A tryptophan on a helix of the target, an ABM domain-containing protein from a Pyrinomonadaceae bacterium, was the landmark of this site. The binder was a nanobody, numbered here sequentially along its chain, as is the target.

Target sequence: MGVAMLLEWPGETQEQYEQLVKVLSLDDNPPEGGMFHVCGPIPGGWRVLEVWESEEAFWRFFNQRLKPAVQQIGIPDMPDPQLFPVHATCVWLAEWDASRTQVDE

Starting nanobody: QVQLVQSGGGLVQAGGSLRLSCAASVRLSIFSYSGWYRQAPGKQRELVADIFSLGSTKYADSGKGRFTISRDNAKNTVYLQMNRLKPEDTAVYYCHAQIKRYGEDEAWGQGTQVTVSS

Co-folded model of the target and the binder:
């Protein structure tokens, strides 16, 4: 069964997040079993919300790719991810022009 | 340092059962997942079973349907129940845990011999 993951990172900046994305090479090497990723600033930090196919897929990525990348960049105080099982997912997409200037995730 | 102390194991006749225990020096919640590996003489260490933080499990084909991984969070202990044992299950069994926090990746138990006689 799929899992949802929430990670709230005190003190993390947009620049640090973008450095992490580059180190992970997410555009060229998407994580196996990752289904959905959304992120953005919160007061005093950064928030990431993801959906994964399984706990195994998430924890393999976390331990094999995310932890080493975080250590390489030197981002302190990585919090424990909060996981819960996915009961259902549903996506309603608005139809609009997709010419976006946001960083690909 | 996280320490994993194993108990159980020993000699058993084919068709018998054993329960392996692995007591952690810390709460199990610090692990991404934990489980068991085994290594027979002259062979590579192989996965037997994993249990993940929310309780989902993964089993290798060799023990599927005969082996059950479980845990007791109050006792900081992970268990492997092995039923209908076969001579092919003879190996040293190792407890393993993957740690969430960076800087410390994993811990291994000392190993427990399991010998299944025909």
């Amino acid at each position: 069964m799929g899992v949802a993951m929430l990670l709230e990172w005190p003190g993390e900046t947009q620049e640090q997040y973008e450095q992490l994305v580059k180190v992970l090479s997410l555009d060229d090497n998407p994580p196996e079993g990752g289904m959905f990723h959304v992120c953005g600033p919160i007061p005093g930090g950064w928030r990431v919300l993801e959906v994964w196919e399984s706990e195994e897929a998430f924890w393999r990525f976390f331990n094999q790719r995310l932890k080493p990348a975080v250590q390489q960049i030197g981002i302190p105080d990585m919090p424990d991810p909060q996981l819960f099982p996915v009961h259902a997912t549903c996506v309603w997409l608005a139809e609009w022009d997709a010419s976006r200037t946001q960083v690909d995730e | 340092q996280v320490q994993l102390v194993q108990s159980g194991g020993g000699l058993v006749q084919a068709g018998g059962s054993l329960r392996l225990s692995c007591a952690a020096s810390v709460r199990l919640s610090i692990f991404s997942y934990s489980g068991w590996y085994r290594q027979a003489p002259g062979k590579q260490r192989e996965l037997v079973a994993d249990i993940f933080s929310l309780g989902s499990t993964k089993y290798a084909d060799s023990g599927k349907g005969r082996f059950t991984i479980s845990r007791d969070n109050a006792k900081n202990t992970v268990y492997l129940q092995m039923n209908r044992l076969k001579p092919e299950d003879t190996a040293v069994y190792y407890c393993h845990a993957q740690i969430k926090r960076y800087g410390e990746d994993e811990a291994w138990g000392q190993g427990t011999q399991v010998t299944v006689s025909s």

That tryptophan, W59, initially lay against nanobody S32 and Y33 of CDR1, F52 and S53 of CDR2, and K100 of CDR3. CDR2 also met the target's acidic E55 and E56, while CDR3 reached its N63, K67, V70, Q71 and M78. All structures and shifts in binding described here were computed, and none was measured. Each candidate was compared with the parent sequence, the best design up to that point.

## Candidate 1: I99P

With I99P in CDR3, the modelled interface improved. Proline retained the backbone hydrogen bond to target K67, and neighboring K100 gained one to the same lysine. Nanobody Y33 lost its packing on target W59, and nanobody D105 its salt bridge with K67. Proline may have steadied the loop in a useful shape. This became the parent sequence.

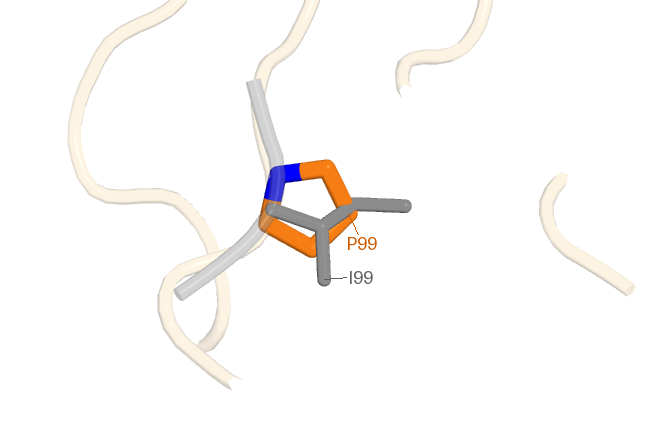
I99P, with no target residue near enough to draw; close-ups show old side chains in gray, new ones in orange and target residues in blue. The close-ups each come from a single predicted structure, whose polar contacts are dashed; the text counts only contacts that most of the models share.

## Candidate 2: S32I, Y33S, P99G

Combining S32I and Y33S in CDR1 with P99G in CDR3 was strongly disfavored by the calculation. No reliable complex emerged. S32 had packed on target W59 and hydrogen-bonded to N63, a bond isoleucine's side chain cannot make, while Y33 had only grazed those residues. Glycine may also have loosened CDR3, but the effects could not be separated.

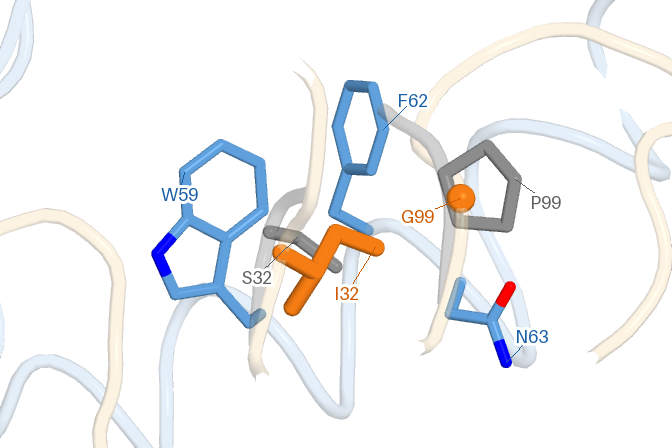
S32I and P99G with target W59, F62 and N63.

## Candidate 3: F52V

F52V in CDR2 gave a much poorer predicted binder, with no convincing placement on the target. The phenylalanine had rested against target E55, E56 and W59. Valine is also hydrophobic, but was probably too short to cover that surface.

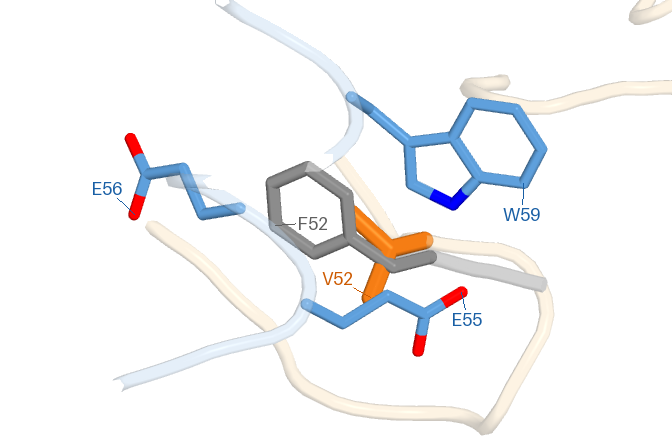
F52V with target E55, E56 and W59.

## Candidate 4: F52R

F52R was predicted to be severely damaging, and again the binding mode was uncertain. Arginine could in principle pair with target E55 or E56 and stack on W59. Together with the valine result, this suggested that neither hydrophobicity nor complementary charge could stand in for the aromatic ring.

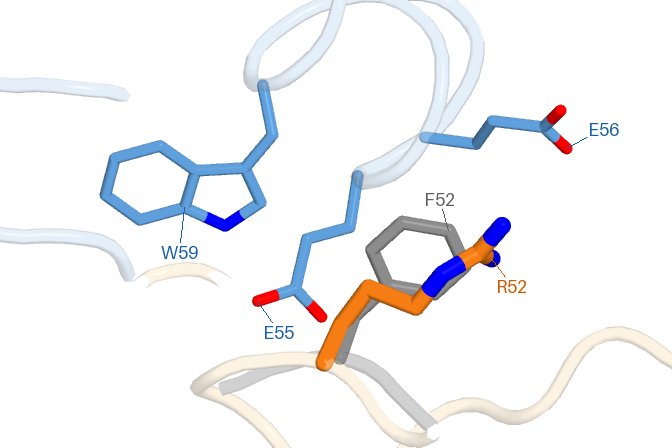
F52R beside target E55, E56 and W59.

## Candidate 5: L54F, Q98E

The modelled interface deteriorated when L54F in CDR2 was paired with Q98E in CDR3. F54 kept leucine's contacts with target E55, L83, F84 and P85 and added V3, while E98 lay on target N63 as glutamine had. Nanobody R101 gained salt bridges with target D77 and D80. On target W59, nanobody Y33 regained packing and S53 lost it. These mostly added contacts did not explain the decline.

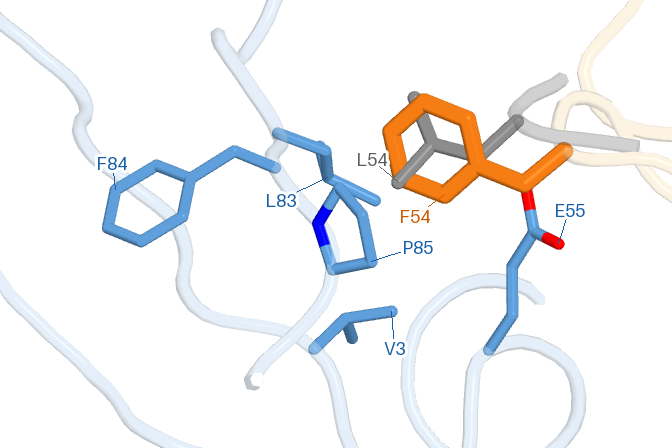
L54F with target V3, E55, L83, F84 and P85.

## Candidate 6: Y102K

The CDR3 change Y102K was predicted to bind more weakly. Tyrosine had hydrogen-bonded to target Q71 and packed against Q71 and M78. Lysine instead lay along target K67 and V70 and bonded to the backbone of P76. A flexible, charged chain probably filled this partly nonpolar patch less well than a ring.

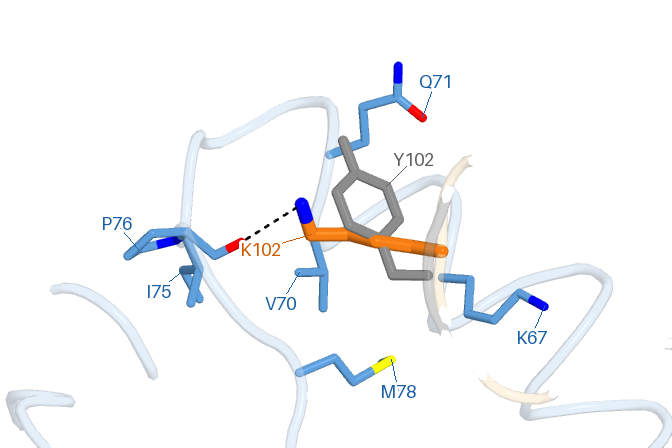
Y102K with target K67, V70, Q71, I75, P76 and M78.

## Candidate 7: L54F, R101D

L54F together with R101D in CDR3 made a poorer predicted binder. F54 held on to target E55 and L83 but not F84 or P85, and position 101 stayed peripheral. Nanobody S56 gained packing on target E55, and nanobody K100 a salt bridge with target D80. However, the S53 side chain lost its hydrogen bonds to target E55 and W59, which may have left its hydroxyl without a partner.

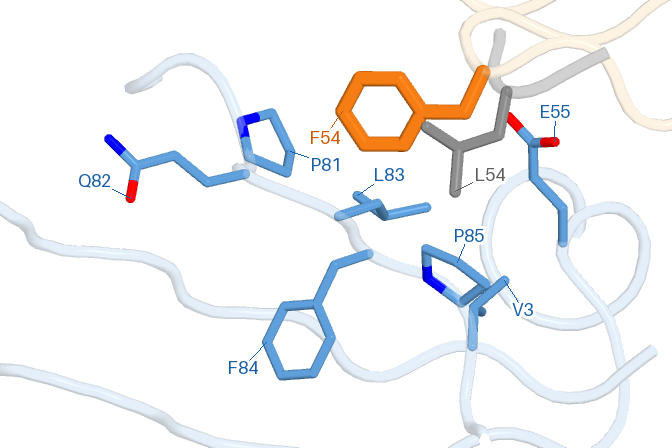
L54F with target V3, E55 and P81 through P85.

## Candidate 8: Y33S, L54F

Pairing Y33S with L54F was heavily disfavored by the calculation, and no dependable structure resulted. Y33 had only brushed target W59 and N63, whereas L54 had packed on E55, L83, F84 and P85. Those earlier contacts gave no clear explanation for so large a loss.

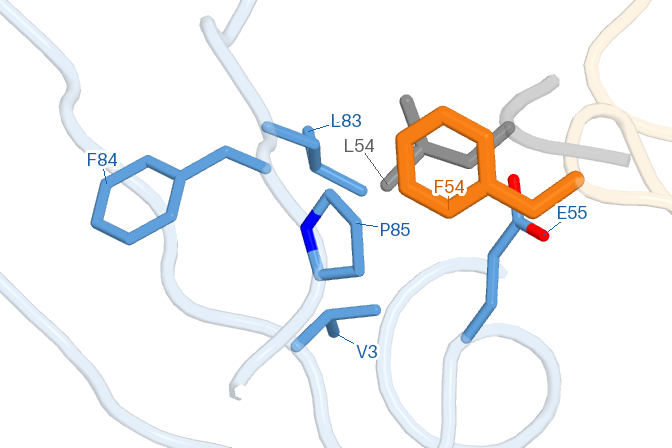
L54F near target V3, E55, L83, F84 and P85.

## Candidate 9: S32V, S53D

S32V with S53D was predicted to bind far more weakly, and the complex could not be modelled with confidence. Valine removed the hydroxyl at a position that had bonded to target N63. Aspartate brought negative charge to where S53 had bonded to target E55 and W59, inviting repulsion from the glutamate. Either change could have been responsible.

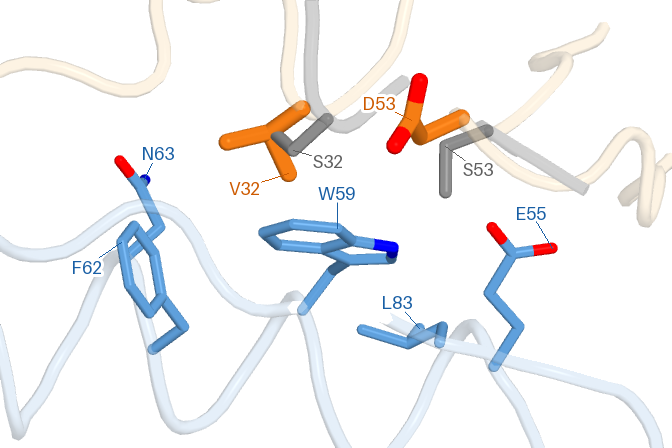
S32V and S53D with target E55, W59, F62, N63 and L83.

## Candidate 10: R101D

On its own, R101D was predicted to be tolerated, leaving the design about level with the parent sequence. Arginine had made only marginal contact with target K67, and aspartate sat near the like charge of target D77. That possible cost may have been offset by its neighbors: K100 formed a salt bridge with target D80, and Y102 packed on target P76 and bonded to its backbone. The parent sequence was kept.

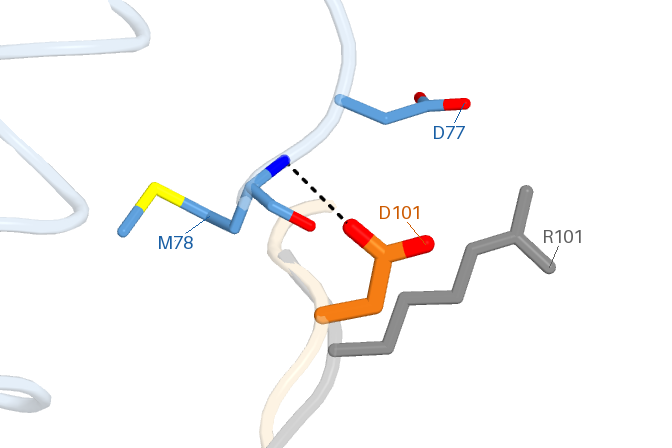
R101D with target D77 and M78.

## Candidate 11: S53A, L54F, R101D

The combination of S53A, L54F and R101D was favored by the calculation. A53 gave up serine's side-chain hydrogen bonds but kept the backbone bond to target E55 and the packing on W59. F54 now lay against target E55, W59, Q82 and L83, while D101 remained at the margin. Nanobody S56 gained packing on target E55, and Y102 a bond to the backbone of target P76.

Only S53A distinguished this from candidate 7, so alanine made the difference in this background. Plausibly, a methyl group suited the space beside F54 better than an unpartnered hydroxyl. All three changes entered the parent sequence.

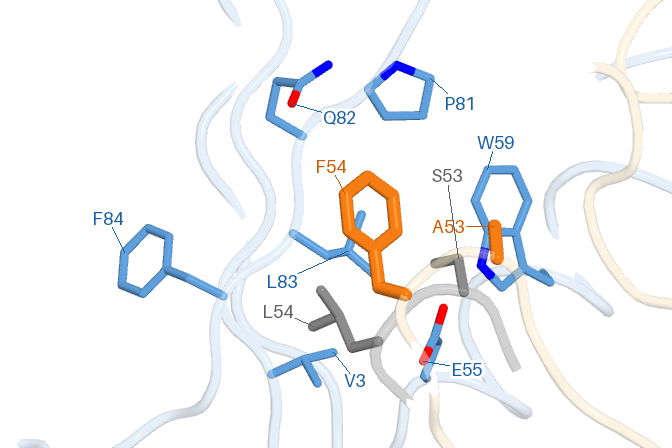
S53A and L54F with target V3, E55, W59 and P81 through F84.

## Candidate 12: F54S

Under F54S, the modelled interface deteriorated. Serine kept the backbone bond to target E55 and added a side-chain bond, but lost the ring's packing on E55, W59, Q82 and L83. Nanobody S56 also lost some contact with target E55, and Y102 left target V70. A new polar contact apparently could not replace hydrophobic coverage.

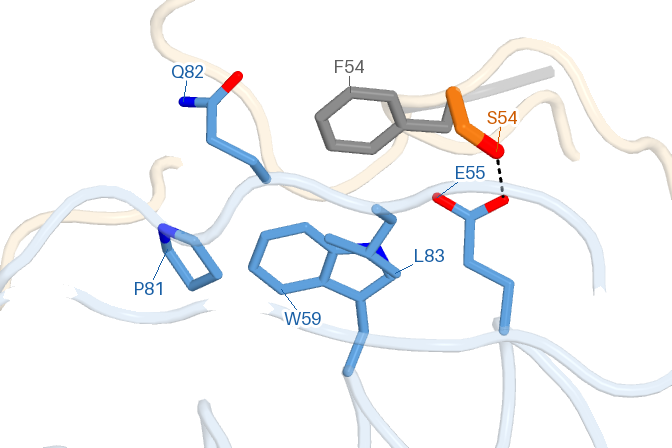
F54S with target E55, W59, P81, Q82 and L83.

## Candidate 13: F54W

F54W yielded a far poorer predicted binder, without a credible docking arrangement. The space bounded by target E55, W59, Q82 and L83 had accommodated phenylalanine, but the larger indole probably did not fit.

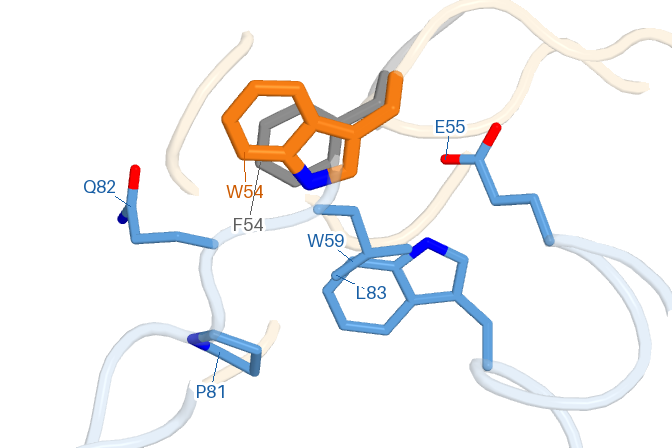
F54W beside target E55, W59, P81, Q82 and L83.

## Candidate 14: D50W, G55S, K58I

The CDR2 changes D50W, G55S and K58I were together predicted to be very damaging, leaving no trustworthy complex. D50 had made no consistent target contact, and G55 only skimmed target E55. K58 had formed a salt bridge with target E56, though near the like-charged R60. Losing that bridge, adding bulk or restricting the glycine's backbone could each have contributed.

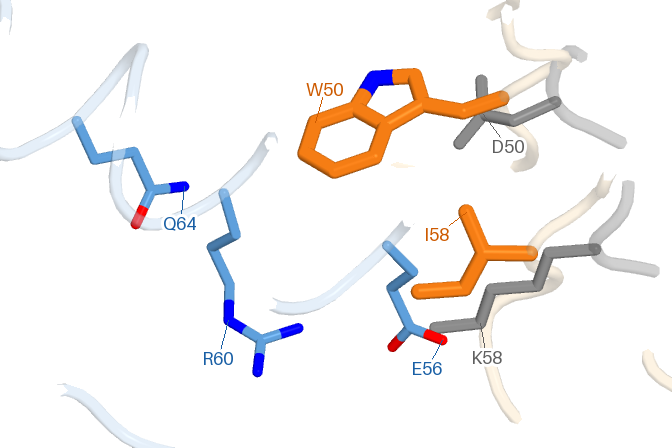
D50W and K58I with target E56, R60 and Q64.

## Candidate 15: S56G, D101T

With S56G in CDR2 and D101T in CDR3, predicted binding fell sharply and the nanobody's position became uncertain. S56 had engaged target E55 through backbone, hydroxyl and packing, whereas D101 had scarcely reached target K67 and M78. Losing the serine was the likelier cause, although neither change was tested alone.

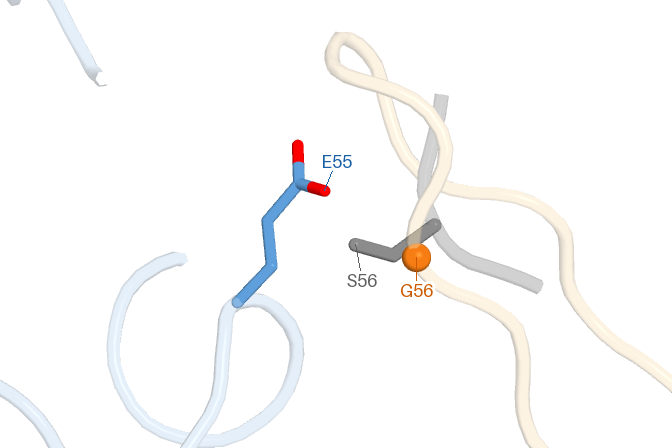
S56G with target E55.

## Candidate 16: Y33S, Q98E

Y33S with Q98E was predicted to be advantageous. Position 33 went from grazing target N63 to having no stable contact. Position 98 traded packing on N63 for a salt bridge with target K67, while nanobody K100 lost its backbone bond to that lysine. The new charge pair offered a plausible explanation, but neither change was isolated. Both had appeared in disfavored candidates on the earlier parent sequence, suggesting that context mattered. Both were carried forward.

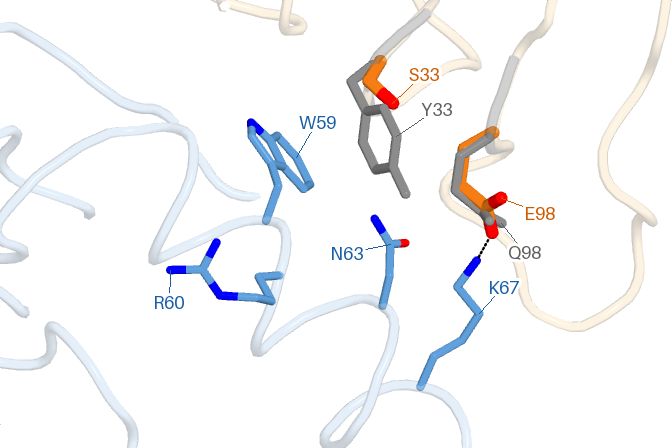
Y33S and Q98E with target W59, R60, N63 and K67.

## The resulting nanobody

Candidate 16 was the best overall, carrying Y33S, S53A, L54F, Q98E, I99P and R101D. It was a far better predicted binder than the starting nanobody, with moderate confidence in its modelled interface.

Final sequence: QVQLVQSGGGLVQAGGSLRLSCAASVRLSIFSSSGWYRQAPGKQRELVADIFAFGSTKYADSGKGRFTISRDNAKNTVYLQMNRLKPEDTAVYYCHAEPKDYGEDEAWGQGTQVTVSS

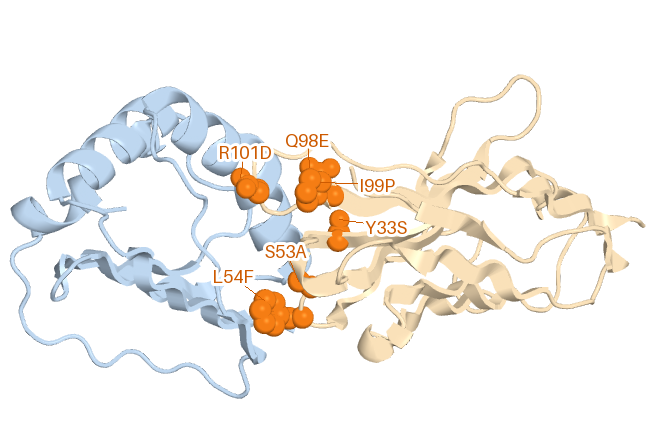
The final complex, with the target pale blue, the nanobody pale orange and side chains differing from the start as orange spheres.

## What the target wants

The predictions favored close packing around target W59, supplied by nanobody S32, F52, A53, F54 and K100. Position 52 preferred its aromatic ring, and positions 53 and 54 did best as alanine paired with phenylalanine. Polar partners surrounded this core: nanobody S32 for target N63, S56 and the CDR2 backbone for target E55, and K58 for target E56.

In CDR3, the predictions favored proline at 99 and tyrosine at 102, whose ring lay on target K67, V70, Q71 and M78. The best model also matched charges, with nanobody E98 against target K67 and nanobody K100 against target D80. Positions 33 and 101 contributed little direct contact.

The calculations argued against valine or arginine at 52, serine or tryptophan at 54, and lysine at 102. Less certainly, since these came only in combinations, they discouraged branched hydrophobic residues at 32, an acid at 53, glycine at 56 or 99, and loss of the lysine at 58.